# Shaping a nanobody against a Xenorhabdus immunity protein

The target is an immunity protein from Xenorhabdus, or possibly one domain of it. The site is a mostly helical surface on which hydrophobic side chains lie beside a few polar ones.

Target sequence: MSYIKKMIENESIEDTLMYLSLKKSYQTIDLLYVQYRFEAIAEGILLNTYMKLFQERKLIQNGKKVIKGPNWEEPDFIKINKYNID

The binder, a 115-residue nanobody, starts as: QVQLQESGGGLVQAGGSLRLSCAASGSSVDDYNMTWYRQAPGKQREWVATMYINGLTVYASSVEGRFTLSRDNAKNTVYLQMNSLKPEDTAVYYCNLVLGPRAYWGQGTQVTVSS

Backbone model:
Amino acid sequence: MSYIKKMIENESIEDTLMYLSLKKSYQTIDLLYVQYRFEAIAEGILLNTYMKLFQERKLIQNGKKVIKGPNWEEPDFIKINKYNID
Amino acid sequence: QVQLQESGGGLVQAGGSLRLSCAASGSSVDDYNMTWYRQAPGKQREWVATMYINGLTVYASSVEGRFTLSRDNAKNTVYLQMNSLKPEDTAVYYCNLVLGPRAYWGQGTQVTVSS
Repeated sequence: MSYIKKMIENESIEDTLMYLSLKKSYQTIDLLYVQYRFEAIAEGILLNTYMKLFQERKLIQNGKKVIKGPNWEEPDFIKINKYNID
Repeated sequence: QVQLQESGGGLVQAGGSLRLSCAASGSSVDDYNMTWYRQAPGKQREWVATMYINGLTVYASSVEGRFTLSRDNAKNTVYLQMNSLKPEDTAVYYCNLVLGPRAYWGQGTQVTVSS
């Protein structure tokens, strides 16, 4: 839980969505953004970025789940294990 | 197939009220976050308010205290009650939900607030 708040507050919306969309529904992510980074909601940035990631094939739909697309790129915060995930 | 239909827009004088409706088919309104956006001519689309699955409602600062979301699950409809309308509220209002890679939008309903 604490790493999700820090991630939303500190990382780009694009990189955060490439990680979190693999684990949580858009509805849950939207609610987390209203709690921790409200301007992304107020300015429409979260929705626009989410749609862009599908357009760019960084995310794709597989049944009811969102999975890595062929152009998915591992966020730097995962590469350096910034939040000690896994 | 998900379809959304807005209604309830119109011409109203400043200080007046309107209630917008967003009727859904192909999905239940309580299964998704239901969002209202608006777009004035020549401007980017602006977020107005969201009703979350858990019933929480959140509003843009420009409308908080004046606009109220409600939901009627039996009619599968979300309402936006707009009170104390200002000319700055003039826009086409759209309801929206997101399912997977797709955002579903209604056709929009025009709200015009005269001074």

Residues are numbered sequentially along each chain, without an antibody numbering scheme. All structures and binding effects here are computed rather than measured, and may be mistaken.

In the starting model, binder Asn33 in CDR1 and Ile53 in CDR2 meet target Gln27, while binder Tyr52 hydrogen-bonds to target Asp30. CDR3 covers target Tyr26, Tyr50, Met51, Phe54 and Gln61. The framework rests on target Phe38, Ile41, Ala42 and Leu47, and its Arg45 hydrogen-bonds to target Asn48.

Each candidate is made from, and compared with, the best design so far, called the reference.

## 1. Ser28→Thr

When introduced into this binder, Ser28→Thr is predicted to impair binding. Ser28, in CDR1, has no steady contact with the target, yet with the β-branched threonine the binder has no reliably modelled position. The contacts do not explain this loss, and the starting design remains the reference.

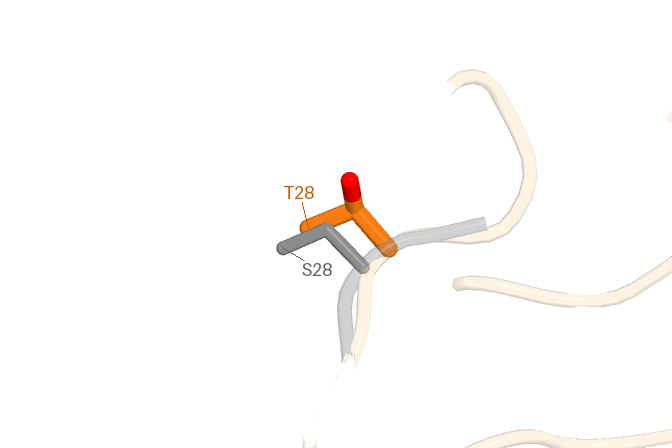
Binder Ser28→Thr, with the old side chain gray and the new one orange; target residues, blue in close-ups, are too distant to appear here. Dashes in these pictures mark polar contacts in a single prediction; a bond that most other predictions lack is treated as absent in the text.

## 2. Gly100→Asp

With Gly100→Asp in place, the binder is expected to underperform the reference. The backbone of Gly100, in CDR3, hydrogen-bonds to target Tyr50, whereas the candidate's contacts are uncertain. A charged carboxylate may be costly to bury beside that aromatic ring. Glycine stays.

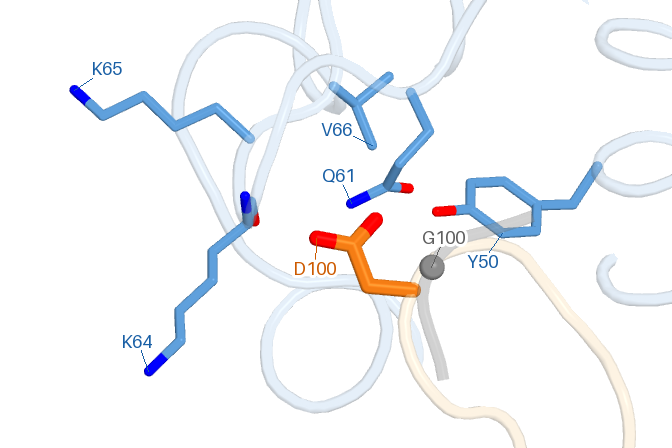
Binder Gly100→Asp, laid onto the reference pose, with target Tyr50, Gln61, Lys64, Lys65 and Val66.

## 3. Val98→Trp

Val98→Trp, when placed in the reference, unfavorably shifts predicted binding. Val98, in CDR3, nestles against target Tyr26 and Tyr50 while its backbone hydrogen-bonds to target Gln27. No dependable complex emerges with tryptophan, which is also hydrophobic but plausibly too large for this space. The substitution is dropped.

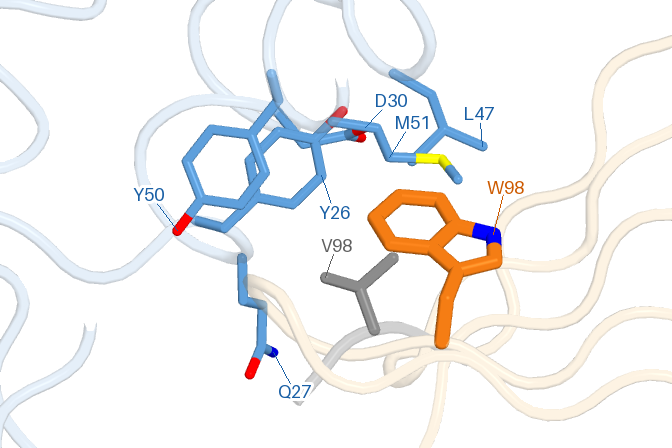
Binder Val98→Trp with target Tyr26, Gln27, Asp30, Leu47, Tyr50 and Met51.

## 4. Tyr52→Trp + Pro101→Thr

With Tyr52→Trp + Pro101→Thr, predicted binding goes down. Tyr52, in CDR2, hydrogen-bonds to target Asp30 and lies against it, Leu31 and Val34. Pro101, in CDR3, rests on target Phe54 and Gln61. The pair removes both a phenolic hydroxyl and a ring that restrains the loop, and the candidate cannot be placed with confidence. Either change could be responsible, and neither is kept.

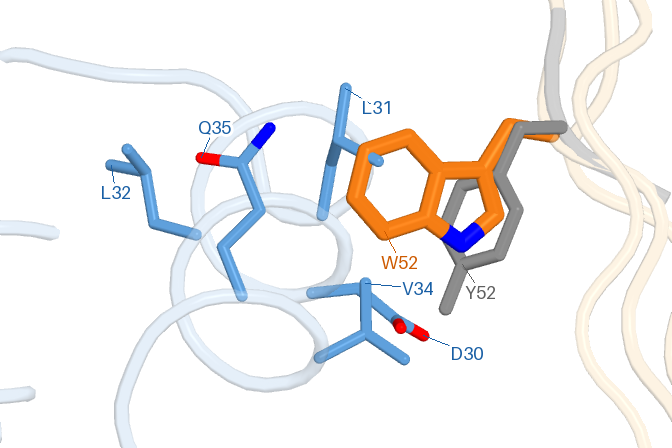
Binder Tyr52→Trp, laid onto the reference pose, with target Asp30, Leu31, Leu32, Val34 and Gln35.

## 5. Gly100→Trp

Introducing Gly100→Trp weakens modelled binding. Whether the CDR3 backbone keeps its hydrogen bond to target Tyr50 is unclear, because the candidate's placement is unreliable. Going from no side chain to the largest one may crowd the loop against the target. The reference is unchanged.

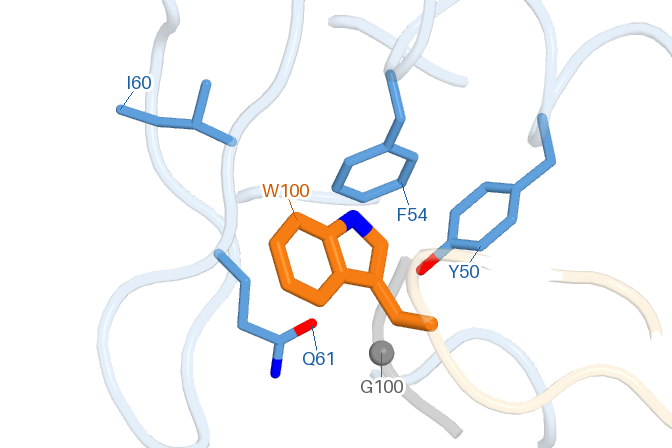
Binder Gly100→Trp with target Tyr50, Phe54, Ile60 and Gln61.

## 6. Val98→Tyr

Carrying Val98→Tyr, the binder is predicted to fall short of the reference. Valine's fit against target Tyr26 and Tyr50 gives way to an ill-defined complex. As with tryptophan, bulk is a likely cause: aromatic neighbors do not guarantee room for another ring. Valine is retained.

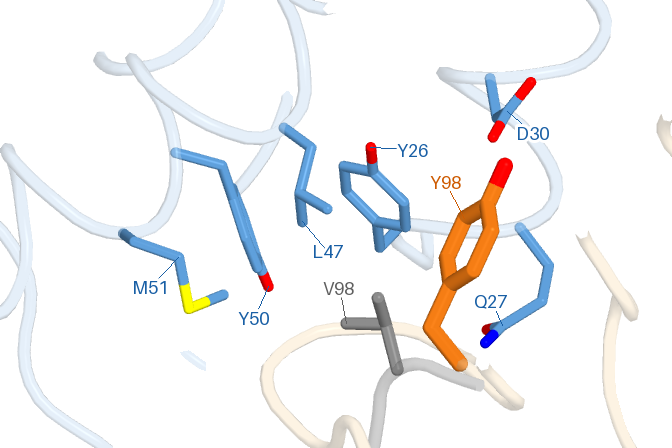
Binder Val98→Tyr, laid onto the reference pose, with target Tyr26, Gln27, Asp30, Leu47, Tyr50 and Met51.

## 7. Tyr32→Arg + Pro101→Gln

Placed in the reference, Tyr32→Arg + Pro101→Gln shifts computed binding for the worse. Tyr32, in CDR1, only grazes target Gln27, while binder Pro101 lies against target Phe54 and Gln61. Neither replacement has trustworthy contacts. Trading rings for flexible polar chains may loosen the loops or their packing, but the two effects cannot be separated. Both substitutions are set aside.

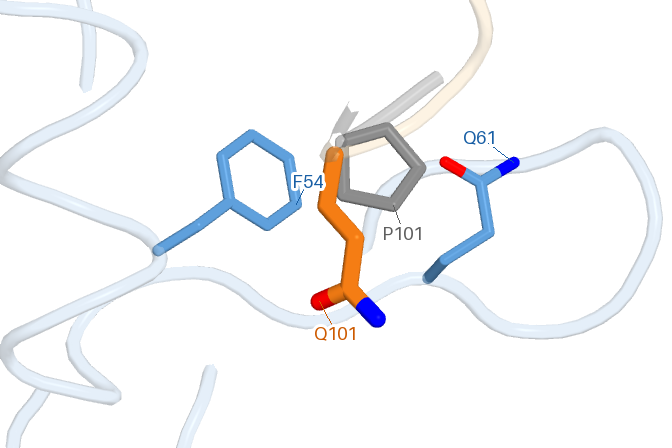
Binder Pro101→Gln with target Phe54 and Gln61.

## 8. Tyr52→Trp

When introduced alone, Tyr52→Trp is predicted to impair binding, so it is unfavorable even without the Pro101 substitution of candidate 4. The binding geometry is again unresolved. An indole could in principle cover target Leu31 and Val34, but its NH probably cannot reach target Asp30 as tyrosine's hydroxyl can. Tyrosine stays.

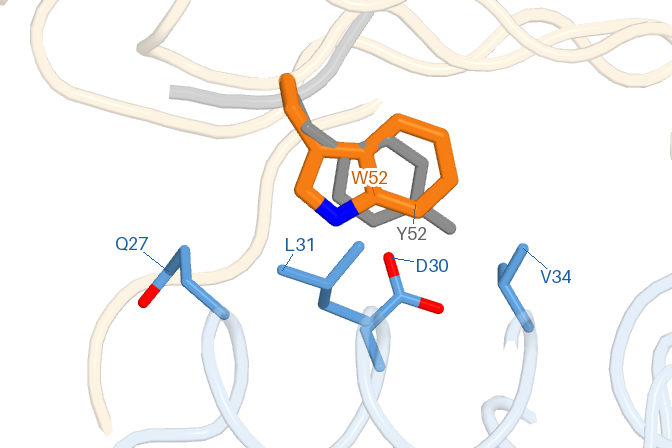
Binder Tyr52→Trp with target Gln27, Asp30, Leu31 and Val34.

## 9. Tyr52→Asn

With Tyr52→Asn in place, the binder is expected to trail the reference, and no convincing arrangement is found. Asparagine can donate a hydrogen bond, but it is probably too short to engage target Asp30 while covering target Leu31 and Val34. It is not carried forward.

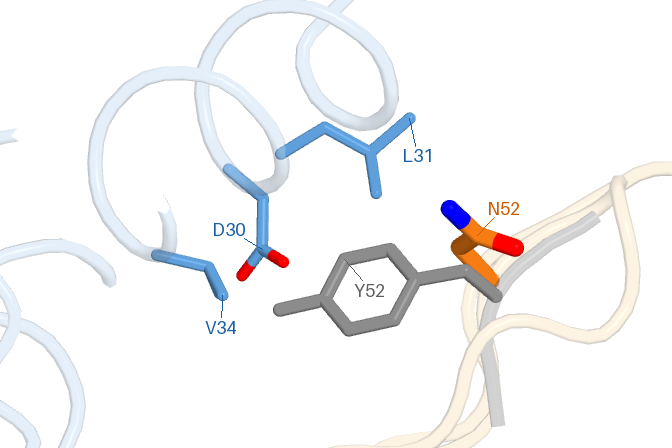
Binder Tyr52→Asn with target Asp30, Leu31 and Val34.

## 10. Tyr52→Arg

Tyr52→Arg, when placed in the reference, lowers predicted binding. Arginine could in principle form a salt bridge with target Asp30, but no reliable model supports one. Taken together, the replacements at binder position 52 suggest that this patch favors a flat ring with a precisely placed donor. The reference stands.

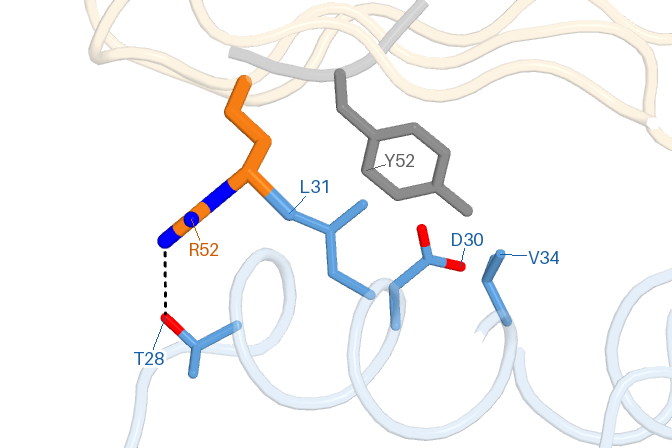
Binder Tyr52→Arg with target Thr28, Asp30, Leu31 and Val34.

## 11. Asp30→Ser + Tyr32→Asn

With Asp30→Ser + Tyr32→Asn in the binder's CDR1, predicted binding goes up. Binder position 30 has no lasting target contact before or after, and Asn32 brushes target Gln27 as lightly as tyrosine does. The contacts therefore do not explain the gain. Losing a negative charge or altering the loop's shape might matter, but this comparison credits neither substitution alone. Both enter the new reference.

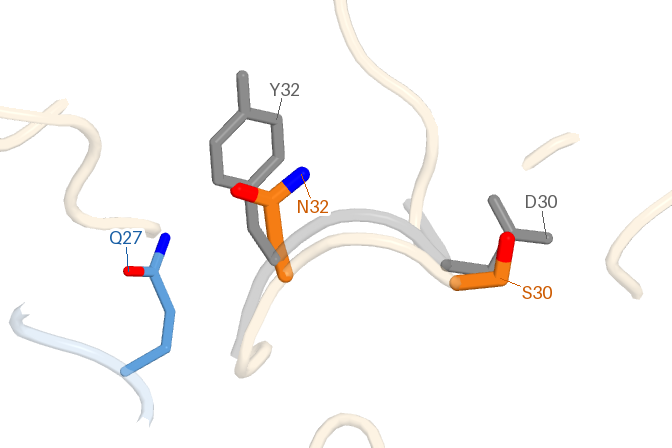
Binder Asp30→Ser + Tyr32→Asn with target Gln27.

## 12. Val98→Gln

When introduced into this binder, Val98→Gln severely impairs predicted binding. The compact hydrocarbon against target Tyr26 and Tyr50 becomes a longer, polar side chain, and the complex loses definition. Burying an amide without hydrogen-bond partners is costly, which may add to a poor fit in shape. Valine is kept.

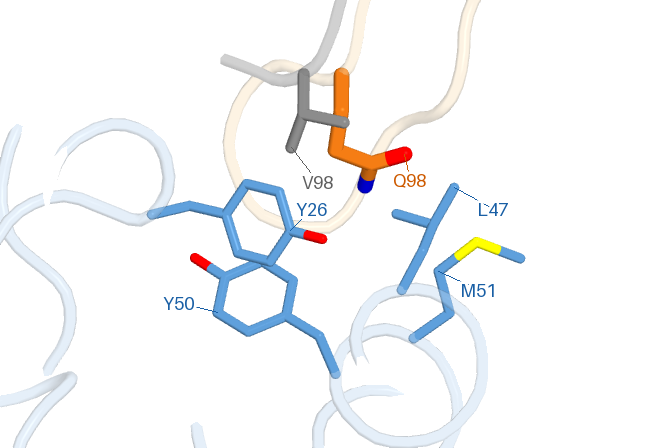
Binder Val98→Gln with target Tyr26, Leu47, Tyr50 and Met51.

## 13. Gly100→Pro

With Gly100→Pro in place, the binder is predicted to outbind the reference. Glycine's backbone hydrogen bond to target Tyr50 disappears, and the proline ring instead settles against target Tyr50, Phe54 and Val66. This nonpolar contact seems to outweigh the lost bond, and proline may also stiffen CDR3 in a suitable shape. It brings neither aspartate's charge nor tryptophan's bulk. The candidate becomes the reference.

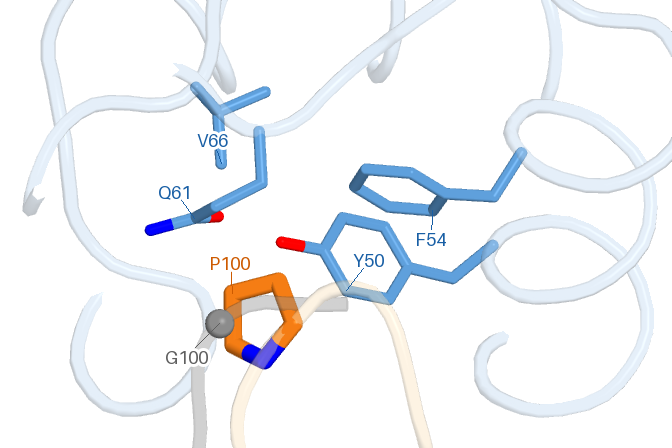
Binder Gly100→Pro with target Tyr50, Phe54, Gln61 and Val66.

## 14. Asn33→His

Asn33→His, when placed in the reference, shifts computed binding sharply downward. Asn33, in CDR1, lies against target Gln27 and hydrogen-bonds to its backbone; histidine's contacts cannot be assigned. A backbone partner has little freedom to adjust, so a larger ring with differently placed polar atoms may miss it. Asparagine stays.

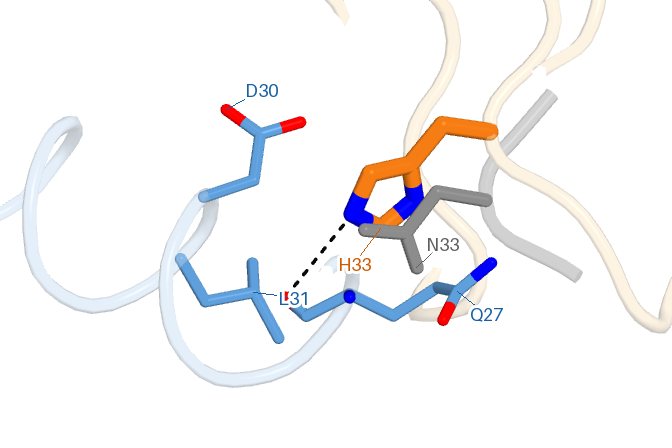
Binder Asn33→His with target Gln27, Asp30 and Leu31.

## 15. Val98→Ala

With Val98→Ala, predicted binding falls steeply, and the binder's position becomes uncertain. Removing two methyl groups probably leaves a gap against target Tyr26 and Tyr50. Larger, more polar and smaller replacements all lose ground, which suggests that both size and hydrophobicity matter here. The reference keeps valine.

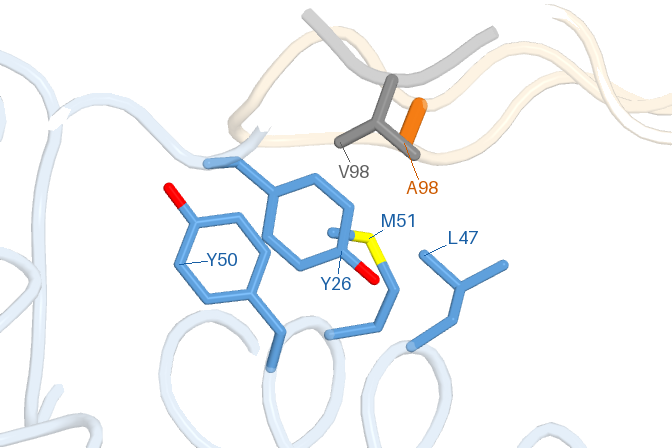
Binder Val98→Ala with target Tyr26, Leu47, Tyr50 and Met51.

## 16. Ala103→Arg

Introducing Ala103→Arg is expected to impair binding greatly. Ala103, in CDR3, sits against target Met51, a natural partner for a methyl group. Arginine yields no credible docking arrangement, perhaps because a long, charged chain cannot fit into this close nonpolar contact. It is discarded.

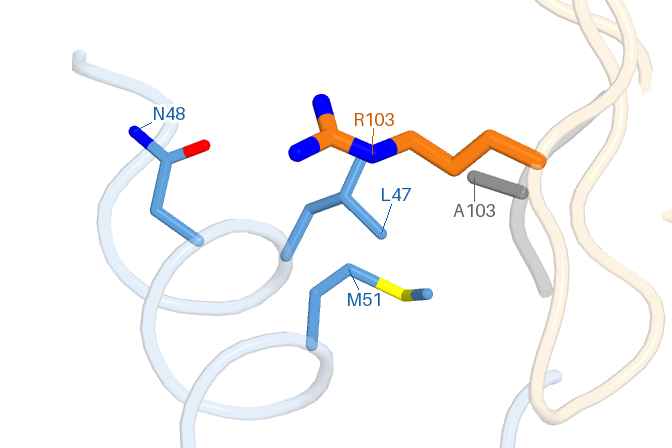
Binder Ala103→Arg with target Leu47, Asn48 and Met51.

## 17. Asn33→Tyr

With Asn33→Tyr in place, the binder is predicted to lag far behind the reference. The amide that bonds to the backbone of target Gln27 is gone, and no new contacts can be trusted. Like histidine, tyrosine may be too bulky for so close an approach. Asparagine is retained.

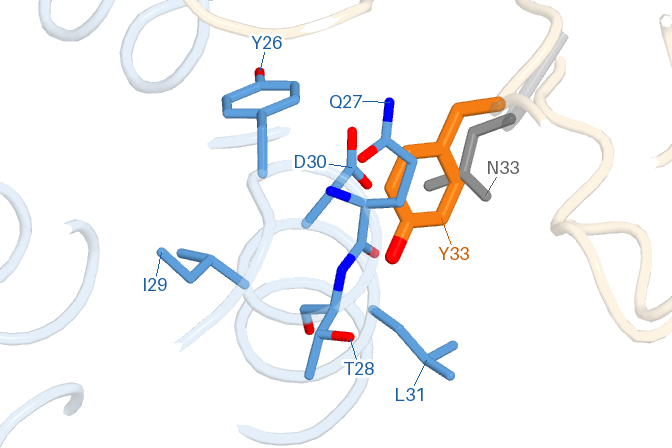
Binder Asn33→Tyr, laid onto the reference pose, with target residues Tyr26 through Leu31.

## 18. Asn33→Ser + Tyr52→Asn

Placed in the reference, Asn33→Ser + Tyr52→Asn strongly reduces modelled binding, leaving the interface undetermined. The shorter side chains may fail to reach the backbone of target Gln27 and target Asp30, respectively. Tyr52→Asn is already unfavorable alone in candidate 9, on a different reference, so serine's share of the loss is unknown. Neither is kept.

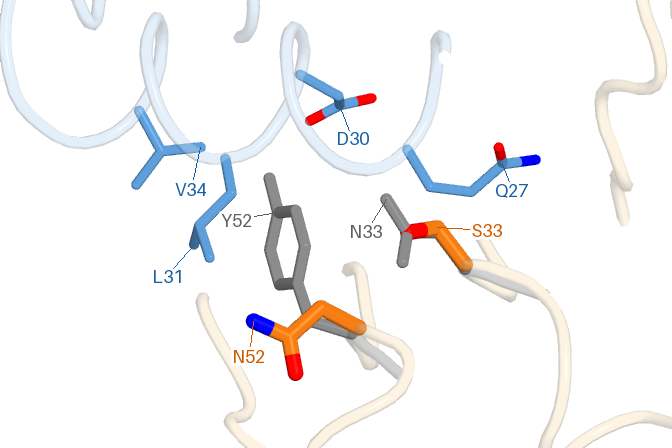
Binder Asn33→Ser + Tyr52→Asn, laid onto the reference pose, with target Gln27, Asp30, Leu31 and Val34.

## 19. Asn32→Tyr

With Asn32→Tyr, predicted binding rises greatly, and the candidate becomes the reference. Where asparagine only skims target Gln27, the restored CDR1 tyrosine now presses against it, and binder Asn33 gains a hydrogen bond from its own backbone to the same residue. The broad ring may help seat the loop.

In the starting design this tyrosine makes only glancing contact, so its value may depend on binder Ser30, Pro100 or both. The result also hints that Asp30→Ser drives the gain in candidate 11, although it is never tested alone.

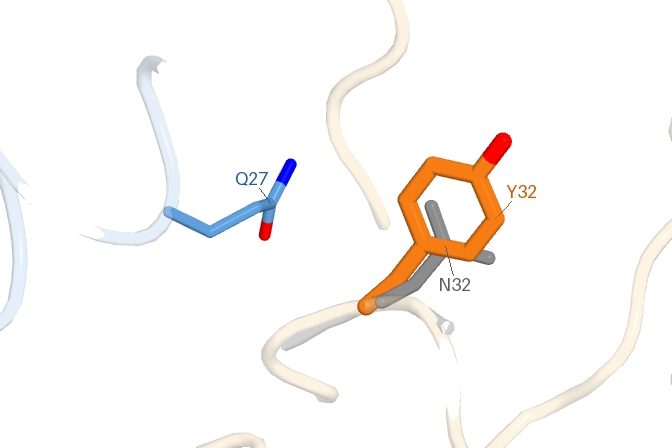
Binder Asn32→Tyr with target Gln27.

## What this target wants from a binder

The best design overall is candidate 19: QVQLQESGGGLVQAGGSLRLSCAASGSSVSDYNMTWYRQAPGKQREWVATMYINGLTVYASSVEGRFTLSRDNAKNTVYLQMNSLKPEDTAVYYCNLVLPPRAYWGQGTQVTVSS

It differs from the start only by Asp30→Ser + Gly100→Pro, and is predicted to bind far better, with a confidently modelled interface.

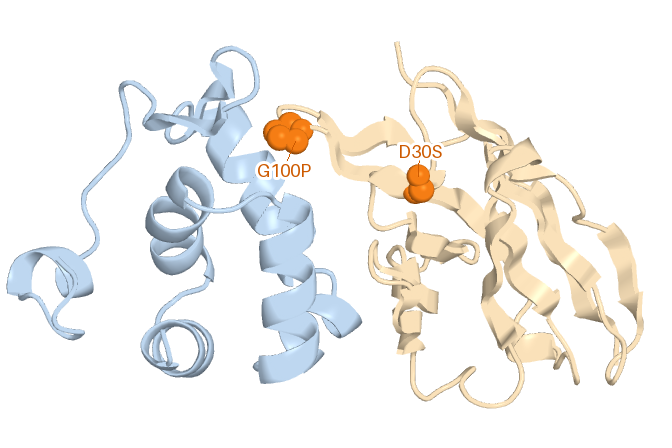
The final complex, with the target pale blue, the binder pale orange, and the side chains from Asp30→Ser + Gly100→Pro as orange spheres.

The predictions favor compact, nonpolar side chains in CDR3. Binder Val98 fits target Tyr26 and Tyr50, Pro100 covers target Tyr50, Phe54, Gln61 and Val66, and Ala103 meets target Met51. Binder Pro101 adds contact with target Phe54 and Gln61, though it is only ever replaced alongside another residue.

At the polar part of the site, they favor closely matched hydrogen bonds supported by packing. Target Gln27 takes the small amide of binder Asn33 and the ring of Tyr32, with Ile53 alongside. Target Asp30, Leu31 and Val34 take the hydroxyl and ring of binder Tyr52. Binder Ser30 accompanies the favored design without steady contact of its own.

The surrounding hydrophobic contacts persist but are untested: binder Tyr37 and Trp105 on target Leu47, binder Trp47 on target Phe38, Ile41 and Ala42, and binder Val58 on target Phe38 and now Val34.

On the binder, the predictions argue against aromatic, polar or undersized residues at 98, aspartate or tryptophan at 100, arginine at 103, rings at 33, and replacing the tyrosine at 52. They also favor keeping tyrosine at 32 once Ser30 and Pro100 are present, which makes a substitution accepted as half of a pair worth retesting by itself.